An arginine on one strand of the target, a bacterial growth inhibitor, meets an antibody Fv through a salt bridge, hydrogen bonds and the touch of an aromatic ring. Nearby lie a hydrophobic patch, further arginines and an acidic stretch running from a helix into a loop.

Target sequence: MTSTVELGEVYVCVFPFTSGQAAKARPVLVLMDLGPDCLVCRITSVPHRGFLDLPVANWQEAGLEKPSTIRLSRLVTVEKPLLRLRIGRLAREDFDRVRALWNEKFRL

Starting Fv: VH: EVQLVQSGAEVKKPGASVKVSCKASGYDFPPYYYHWVRQAPGQGLEWIGGISPHFDETIYRRKFQGRVTMTADTSTSTVYMELSSLRSEDTAVYYCARPGHDEGNYWGQGTLVTVSS VL: DVQVTQSPSSLSASVGDRVTITCRSSQSEYAEYNGEFLSWYLHKPGKAPQLLIYEASTRKSGVPDRFSGSGSGTDFTLTISSLQPEDFATYYCMQYDSNRLTFGQGTKVEIK

Here is the predicted structure of the unmutated complex.
Amino acid sequence: MTSTVELGEVYVCVFPFTSGQAAKARPVLVLMDLGPDCLVCRITSVPHRGFLDLPVANWQEAGLEKPSTIRLSRLVTVEKPLLRLRIGRLAREDFDRVRALWNEKFRL
Amino acid sequence: EVQLVQSGAEVKKPGASVKVSCKASGYDFPPYYYHWVRQAPGQGLEWIGGISPHFDETIYRRKFQGRVTMTADTSTSTVYMELSSLRSEDTAVYYCARPGHDEGNYWGQGTLVTVSS
Amino acid sequence: DVQVTQSPSSLSASVGDRVTITCRSSQSEYAEYNGEFLSWYLHKPGKAPQLLIYEASTRKSGVPDRFSGSGSGTDFTLTISSLQPEDFATYYCMQYDSNRLTFGQGTKVEIK
Repeated sequence: MTSTVELGEVYVCVFPFTSGQAAKARPVLVLMDLGPDCLVCRITSVPHRGFLDLPVANWQEAGLEKPSTIRLSRLVTVEKPLLRLRIGRLAREDFDRVRALWNEKFRL
Repeated sequence: EVQLVQSGAEVKKPGASVKVSCKASGYDFPPYYYHWVRQAPGQGLEWIGGISPHFDETIYRRKFQGRVTMTADTSTSTVYMELSSLRSEDTAVYYCARPGHDEGNYWGQGTLVTVSS
Repeated sequence: DVQVTQSPSSLSASVGDRVTITCRSSQSEYAEYNGEFLSWYLHKPGKAPQLLIYEASTRKSGVPDRFSGSGSGTDFTLTISSLQPEDFATYYCMQYDSNRLTFGQGTKVEIK
């Protein structure tokens, strides 16, 4: 069973790729619905200034509890049931910045 | 400072409806899910449903489907819960809440709704 | 549908006692992640529920060290290491999943 997710939605997801101490739930940005799976990227409250890092200007509107950074360098495909809570959607301004950076940097 | 402030106590007769309000302040409204939880005398906490003003979505516990309506007014940063066809067992304190998966967790002060003939 | 069962439904204890409350949530294919969305609340009459523990084991800021949470999968435990007079209350676990809340039935902790 697959439900539809939309580009720009923000979920709380459990990420298996940082398993060490314990799996922790983290906010993620939905980038693509893949059917049973979803392409997402990590959102973190830790400031980062890499060339694929975007501060979320309107983080409260996105459903986040703290000032946060979108990390387009931290892409992962997850099974949709691991998107445990839908908490928000990026504000238009933040979404436009993500789209612009994606379209500029993710050229093959 | 984040606050959820609810409307005052209500006394209703069986068969009537009640509408409780919950005004959010101290942060940007509408991106969160806002939930309604009640506690009847001698009972535990019971989830009624939730609303996302951002997604224009409601989710109701099956038990309340058909009797509950949740709405939001973004211009006043307020969510509402209306419960219809009231019965005496609907006497309870009704809470609005914005629970999270982490420590971001806010509850209104509660609204006593009394249903009596 | 998620189901959450708490045990015991009530208990009597004295100040200084160690208290243990258990919570069992539904089995599912993804139950190993339930703990990330499991919280413990304290509720006293006339007050809103108060968050104690989130993510199964993380204390909310300002919650005393005597409160601890543990568990994973379907089985979770709240422990109060040395009960204080202000701890006589009803305790709830809550599973948050798919934007739905499921509360346990509650555990009333009473003075002996």

Every complex described here is a computed model, and every binding outcome is predicted from it rather than measured. Numbering is sequential along each chain, and residues labelled heavy or light belong to the antibody.

The arginine is target Arg84. The light chain covers it along with the hydrophobic patch of target Val12, Val14, Ala25 and Leu85, while the heavy chain spans target Arg86 to Arg89 and Gln60 to Glu65. Each variant is made from the working design, the best so far, and compared with it.

The heavy G100S variant is set against the starting design, and its predicted binding is far superior. In CDR-H3, the glycine has no steady target contact, and the serine only grazes target Glu65. Elsewhere, heavy Tyr33 gains a hydrogen bond to target Arg86. Serine is less flexible than glycine, so it may help indirectly by steadying the loop. This variant becomes the working design.

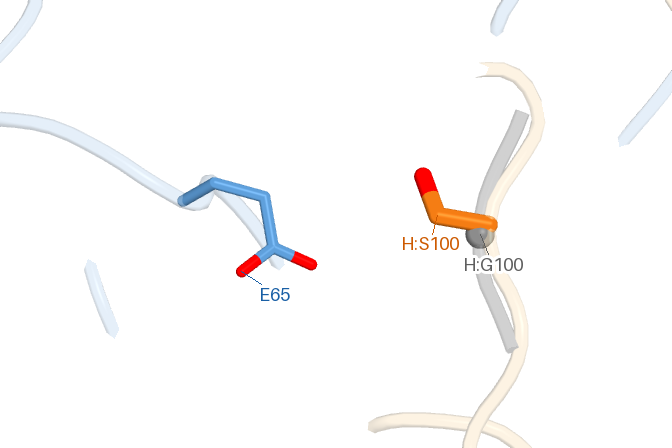
Heavy G100S near target Glu65, with the old side chain gray, the new one orange and the target residue blue. These views use one predicted model apiece and draw its polar contacts as dashes; the description keeps to bonds found in a majority of the models.

Heavy P31E seems to diminish predicted affinity sharply. The CDR-H1 proline rests against target Gln60 and Glu61. Glutamate keeps the Glu61 contact but puts one negative charge beside another, a likely source of repulsion. Heavy Phe55 also loses touch with target Arg89. The swap is dropped.

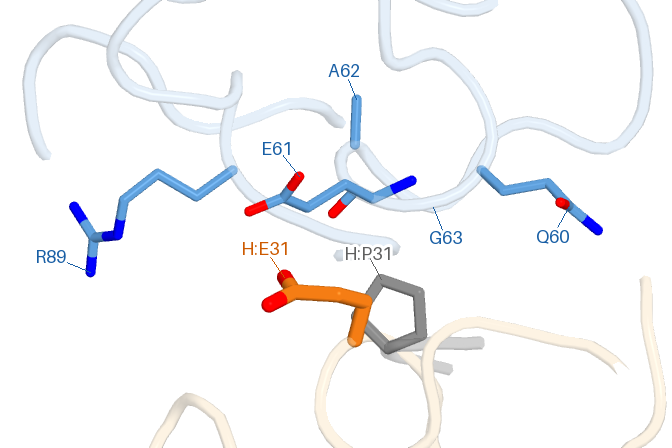
Heavy P31E with target Gln60, Glu61, Gly63 and Arg89.

With light S98Q in place, the binder is predicted to match the working design. Serine and glutamine at this CDR-L3 position both form a backbone-to-backbone hydrogen bond with target Arg84. That bond does not involve the side chain, which probably explains the tolerance. Serine stays.

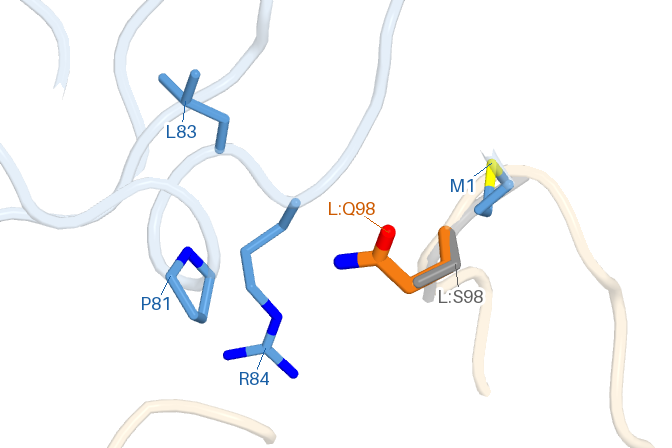
Light S98Q with target Pro81, Leu83 and Arg84.

Compared with the working design, the light Y96L variant shows inferior computed binding. Leucine touches target Leu85 just as the CDR-L3 tyrosine does, but hydrogen bonds disappear elsewhere: from heavy Tyr33 and light Asn99 to target Arg86, and from light Ser98 to target Arg84. The tyrosine, which is retained, may hold those residues in position.

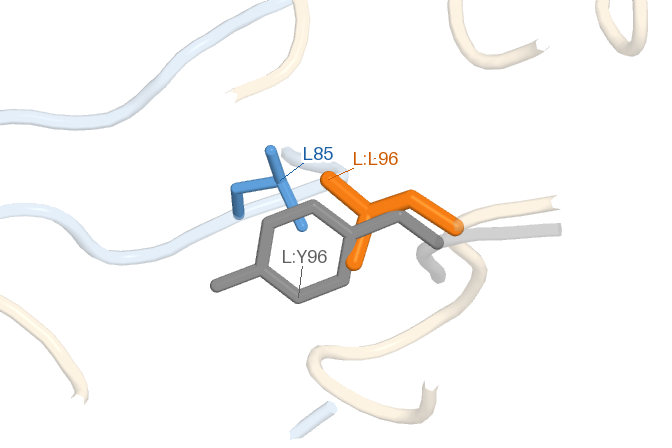
Light Y96L beside target Leu85.

Pairing light A31E with light Y96L appears to lower modelled affinity. Position 31, in CDR-L1, makes no lasting target contact as alanine or glutamate. The leucine again reaches target Leu85, and the same hydrogen bonds to target Arg86 are lost, as is a salt bridge from light Glu55 to target Lys24. The result resembles Y96L alone, and neither swap is kept.

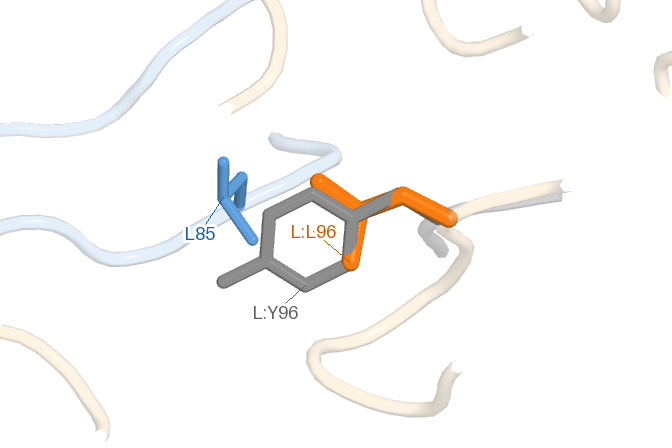
Light Y96L, from the paired variant, beside target Leu85.

Carrying heavy Y32F and light F37Y, the binder is expected to perform about as well as the working design. In CDR-H1, phenylalanine still lies against target Gly63 but lacks the tyrosine's hydrogen bond to the target Leu64 backbone. In CDR-L1, the new tyrosine loses target Val14 while preserving the ring's contacts with Val12, Ala25, Arg84 and Leu85. Both swaps may be mild, or their effects may cancel. Neither is adopted.

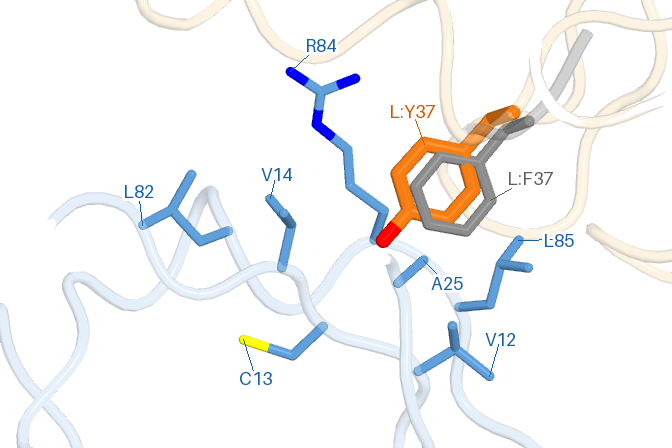
Light F37Y among target Val12, Val14, Ala25, Arg84 and Leu85.

The light Y96M variant is weighed against the working design, and its predicted binding is weaker. Methionine maintains the contact with target Leu85, yet heavy Tyr33 again loses its hydrogen bond to target Arg86. Since both a branched and a flexible hydrophobic side chain fall short, the tyrosine's shape or hydroxyl probably matters, and it stays.

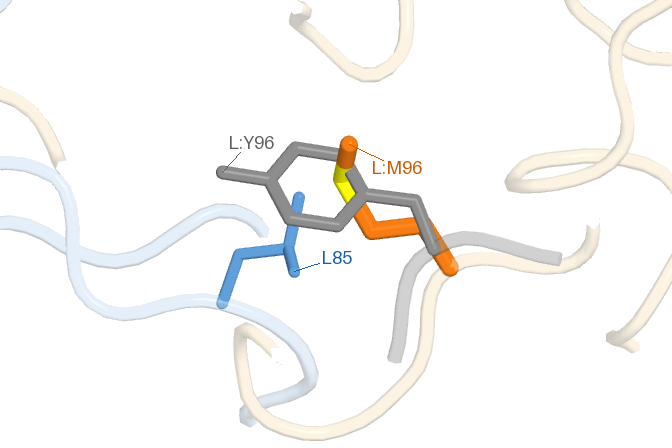
Light Y96M beside target Leu85.

Together, heavy H101D and light Y33H seem to reduce computed affinity greatly. Before the swaps, heavy His101 in CDR-H3 touches target Val12, and light Tyr33 in CDR-L1 lies across target Val14, Pro16, Ala23 and Leu82. The variant cannot be placed reliably, so its contacts are unknown. More polar side chains plausibly suit these nonpolar surfaces poorly, but neither swap can be singled out. Both are discarded.

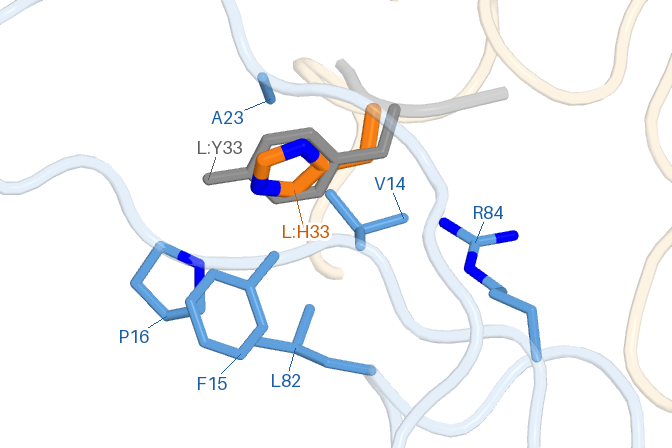
Light Y33H with target Val14, Pro16, Ala23 and Leu82.

With light F37G, the binder is predicted to fall far below the working design. Glycine removes the entire ring that covers the hydrophobic patch and touches target Arg84. No dependable bound arrangement emerges, although the loss of so much nonpolar contact is a reasonable explanation. Phenylalanine remains.

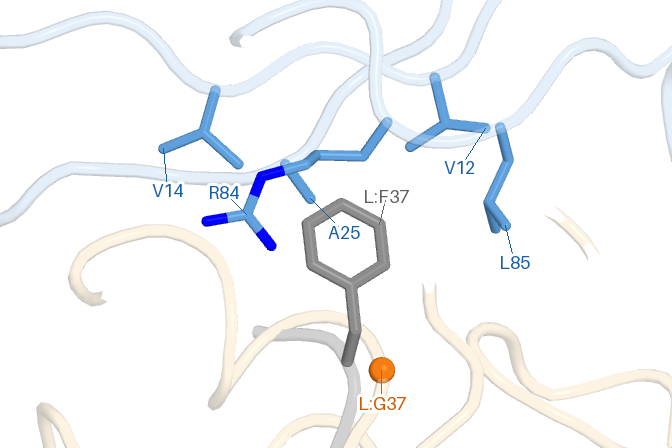
Light F37G laid onto the earlier design's pose, with target Val12, Val14, Ala25, Arg84 and Leu85.

The variant combining heavy P31G and heavy H54Q is set against the working design, and its modelled binding is superior. Glycine trades the proline's contacts with target Gln60 and Glu61 for a backbone hydrogen bond to target Gly63. In CDR-H2, where histidine simply leans on target Arg89, glutamine hydrogen-bonds to the backbones of target Glu61 and Arg89 and fits against Gly88 and Arg89.

Neighbours join in: heavy Asp28 gains a backbone hydrogen bond to target Gln60, heavy Tyr32 touches that same residue, and heavy Tyr33 reaches target Ile87. A more pliable loop and a flexible amide may together allow a closer fit. Both swaps enter the working design.

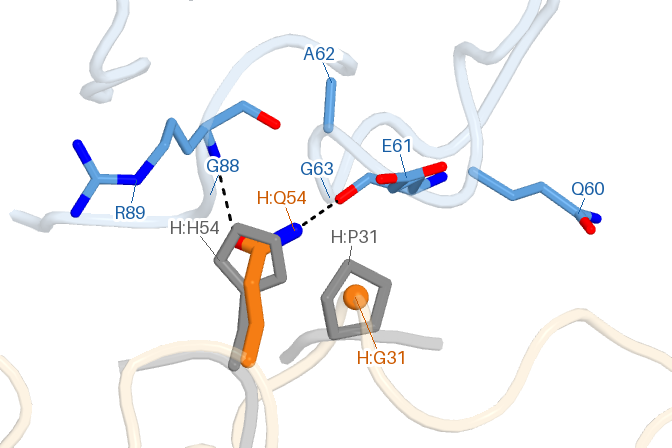
Heavy P31G and H54Q with target Gln60, Glu61, Gly63, Gly88 and Arg89.

Light F37L appears to weaken predicted affinity severely. Leucine keeps target Arg84 and Leu85 but misses Val12, Val14 and Ala25. Light Asn34 loses its hydrogen bond to target Arg84, and light Glu36 loses a salt bridge to target Lys24 while picking up Ala23. Hydrophobicity without the ring's reach is apparently insufficient, and the swap is dropped.

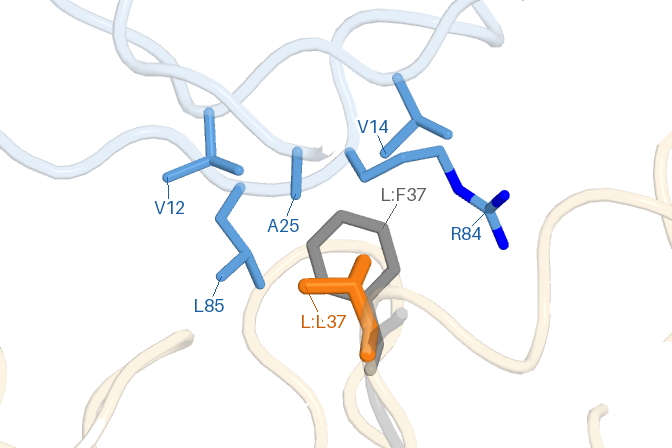
Light F37L among target Val12, Val14, Ala25, Arg84 and Leu85.

With light F37V in place, the modelled binder underperforms the working design by a wide margin. Of the ring's partners, the short valine retains only target Arg84. Light Tyr30 gains contact with target Glu79, but CDR-H1 loses interactions with target Gln60, Gly63 and Ile87, suggesting that an underfilled patch unsettles the heavy chain too. Phenylalanine is kept.

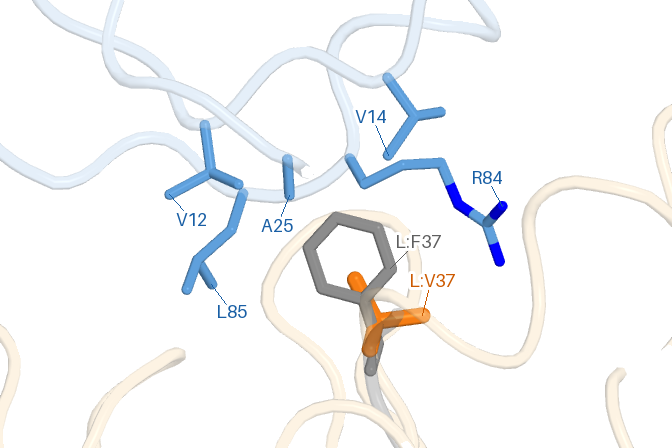
Light F37V among target Val12, Val14, Ala25, Arg84 and Leu85.

When the variant with heavy G31L and light E29F is compared with the working design, its computed binding is far inferior. Leucine touches target Glu61 but forfeits the glycine's bond to target Gly63, and heavy Asp28 and Tyr32 let go of target Gln60. In CDR-L1, phenylalanine reaches target Pro81, where glutamate has no steady partner. Heavy His101 also gains target Leu85, and light Tyr33 bonds to the target Phe15 backbone. The CDR-H1 losses may outweigh these gains, though the swaps are not tested separately. Neither is carried forward.

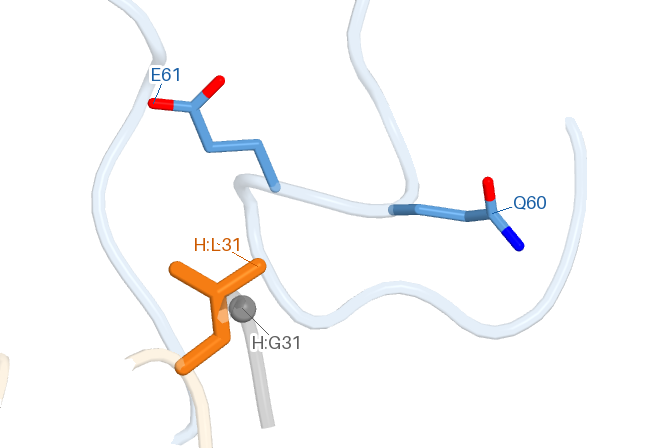
Heavy G31L beside target Gln60 and Glu61.

Heavy F55Y with heavy R98N seems to cut predicted affinity steeply. In the working design, the CDR-H2 phenylalanine nestles among target Glu9, Arg86, Gly88 and Arg89, and the CDR-H3 arginine forms a salt bridge with target Glu65. The variant's placement is too uncertain to read. Losing the charge pair, crowding in a hydroxyl, or both could be responsible, and the pair is set aside.

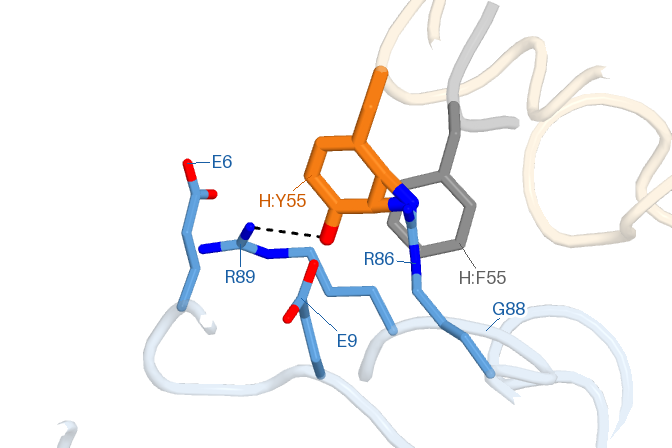
Heavy F55Y with target Glu9, Arg86, Gly88 and Arg89.

With heavy Y32R and heavy H101Y in place, the binder is predicted to outperform the working design. At heavy position 32, tyrosine touches target Gln60 and Gly63 and bonds to the Leu64 backbone. Arginine instead forms a salt bridge with target Glu65, a hydrogen bond to the Gly63 backbone and a backbone-to-backbone bond with Ile87. At heavy position 101, tyrosine keeps the histidine's contact with target Val12 and extends to Ala25.

Heavy Gly31 loses its bond to target Gly63, and heavy Tyr33 leaves target Ile87, but heavy Tyr27 now bonds to the backbones of target Gln60 and Leu64. Better charge matching and wider hydrophobic coverage could both contribute. Both swaps are kept.

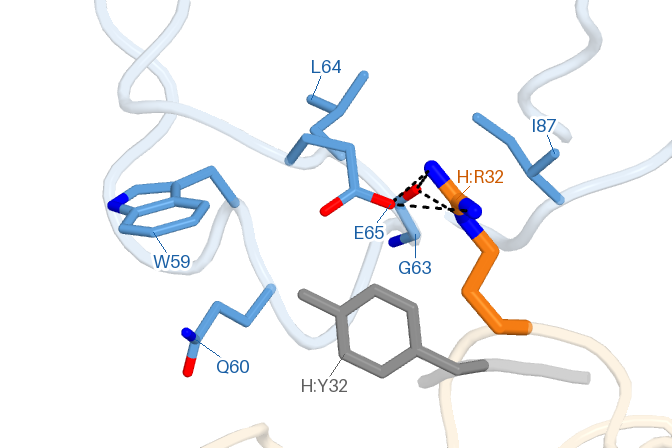
Heavy Y32R with target Gln60, Gly63, Leu64, Glu65 and Ile87.

The best design overall carries heavy P31G, Y32R, H54Q, G100S and H101Y, with the light chain unchanged. Its interface is modelled with confidence, and its predicted binding is far better than that of the start.

Final Fv: VH: EVQLVQSGAEVKKPGASVKVSCKASGYDFPGRYYHWVRQAPGQGLEWIGGISPQFDETIYRRKFQGRVTMTADTSTSTVYMELSSLRSEDTAVYYCARPSYDEGNYWGQGTLVTVSS VL: DVQVTQSPSSLSASVGDRVTITCRSSQSEYAEYNGEFLSWYLHKPGKAPQLLIYEASTRKSGVPDRFSGSGSGTDFTLTISSLQPEDFATYYCMQYDSNRLTFGQGTKVEIK

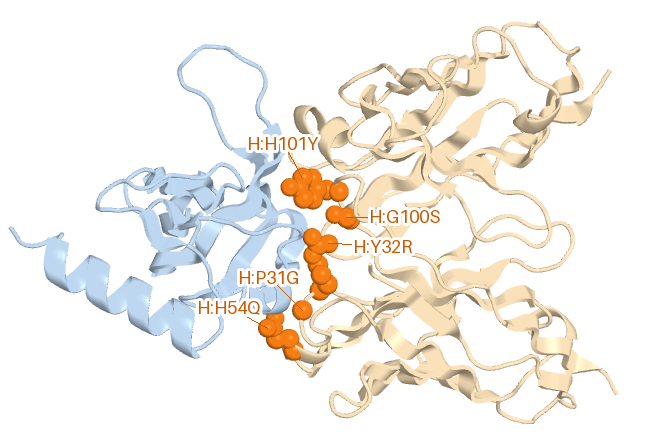
The final complex, with the target pale blue, the binder pale orange and side chains that differ from the start as orange spheres.

Against this target, the predictions favor aromatic rings over the hydrophobic patch. Light 37 needs a broad ring, since glycine, valine and leucine all fare far worse, and light 96 prefers tyrosine to leucine or methionine. Tyrosines at light 33 and heavy 101 complete the cover, though their evidence comes from paired swaps.

Around the patch, the favored design matches charges: heavy Arg32 and Arg98 meet target Glu65, heavy Glu57 meets target Arg86, light Asp97 meets target Arg84, and light Glu36 and Glu55 meet target Lys24. Heavy Tyr33 and Phe55 flank target Arg86, while heavy Tyr27 and Gln54 hydrogen-bond to the target's backbone. The models also favor serine over glycine at heavy 100, and glycine at heavy 31 in combination with heavy Gln54. They argue against placing an acid beside target Glu61, shrinking the rings on the patch, or accepting a new contact at the cost of the hydrogen bonds around it.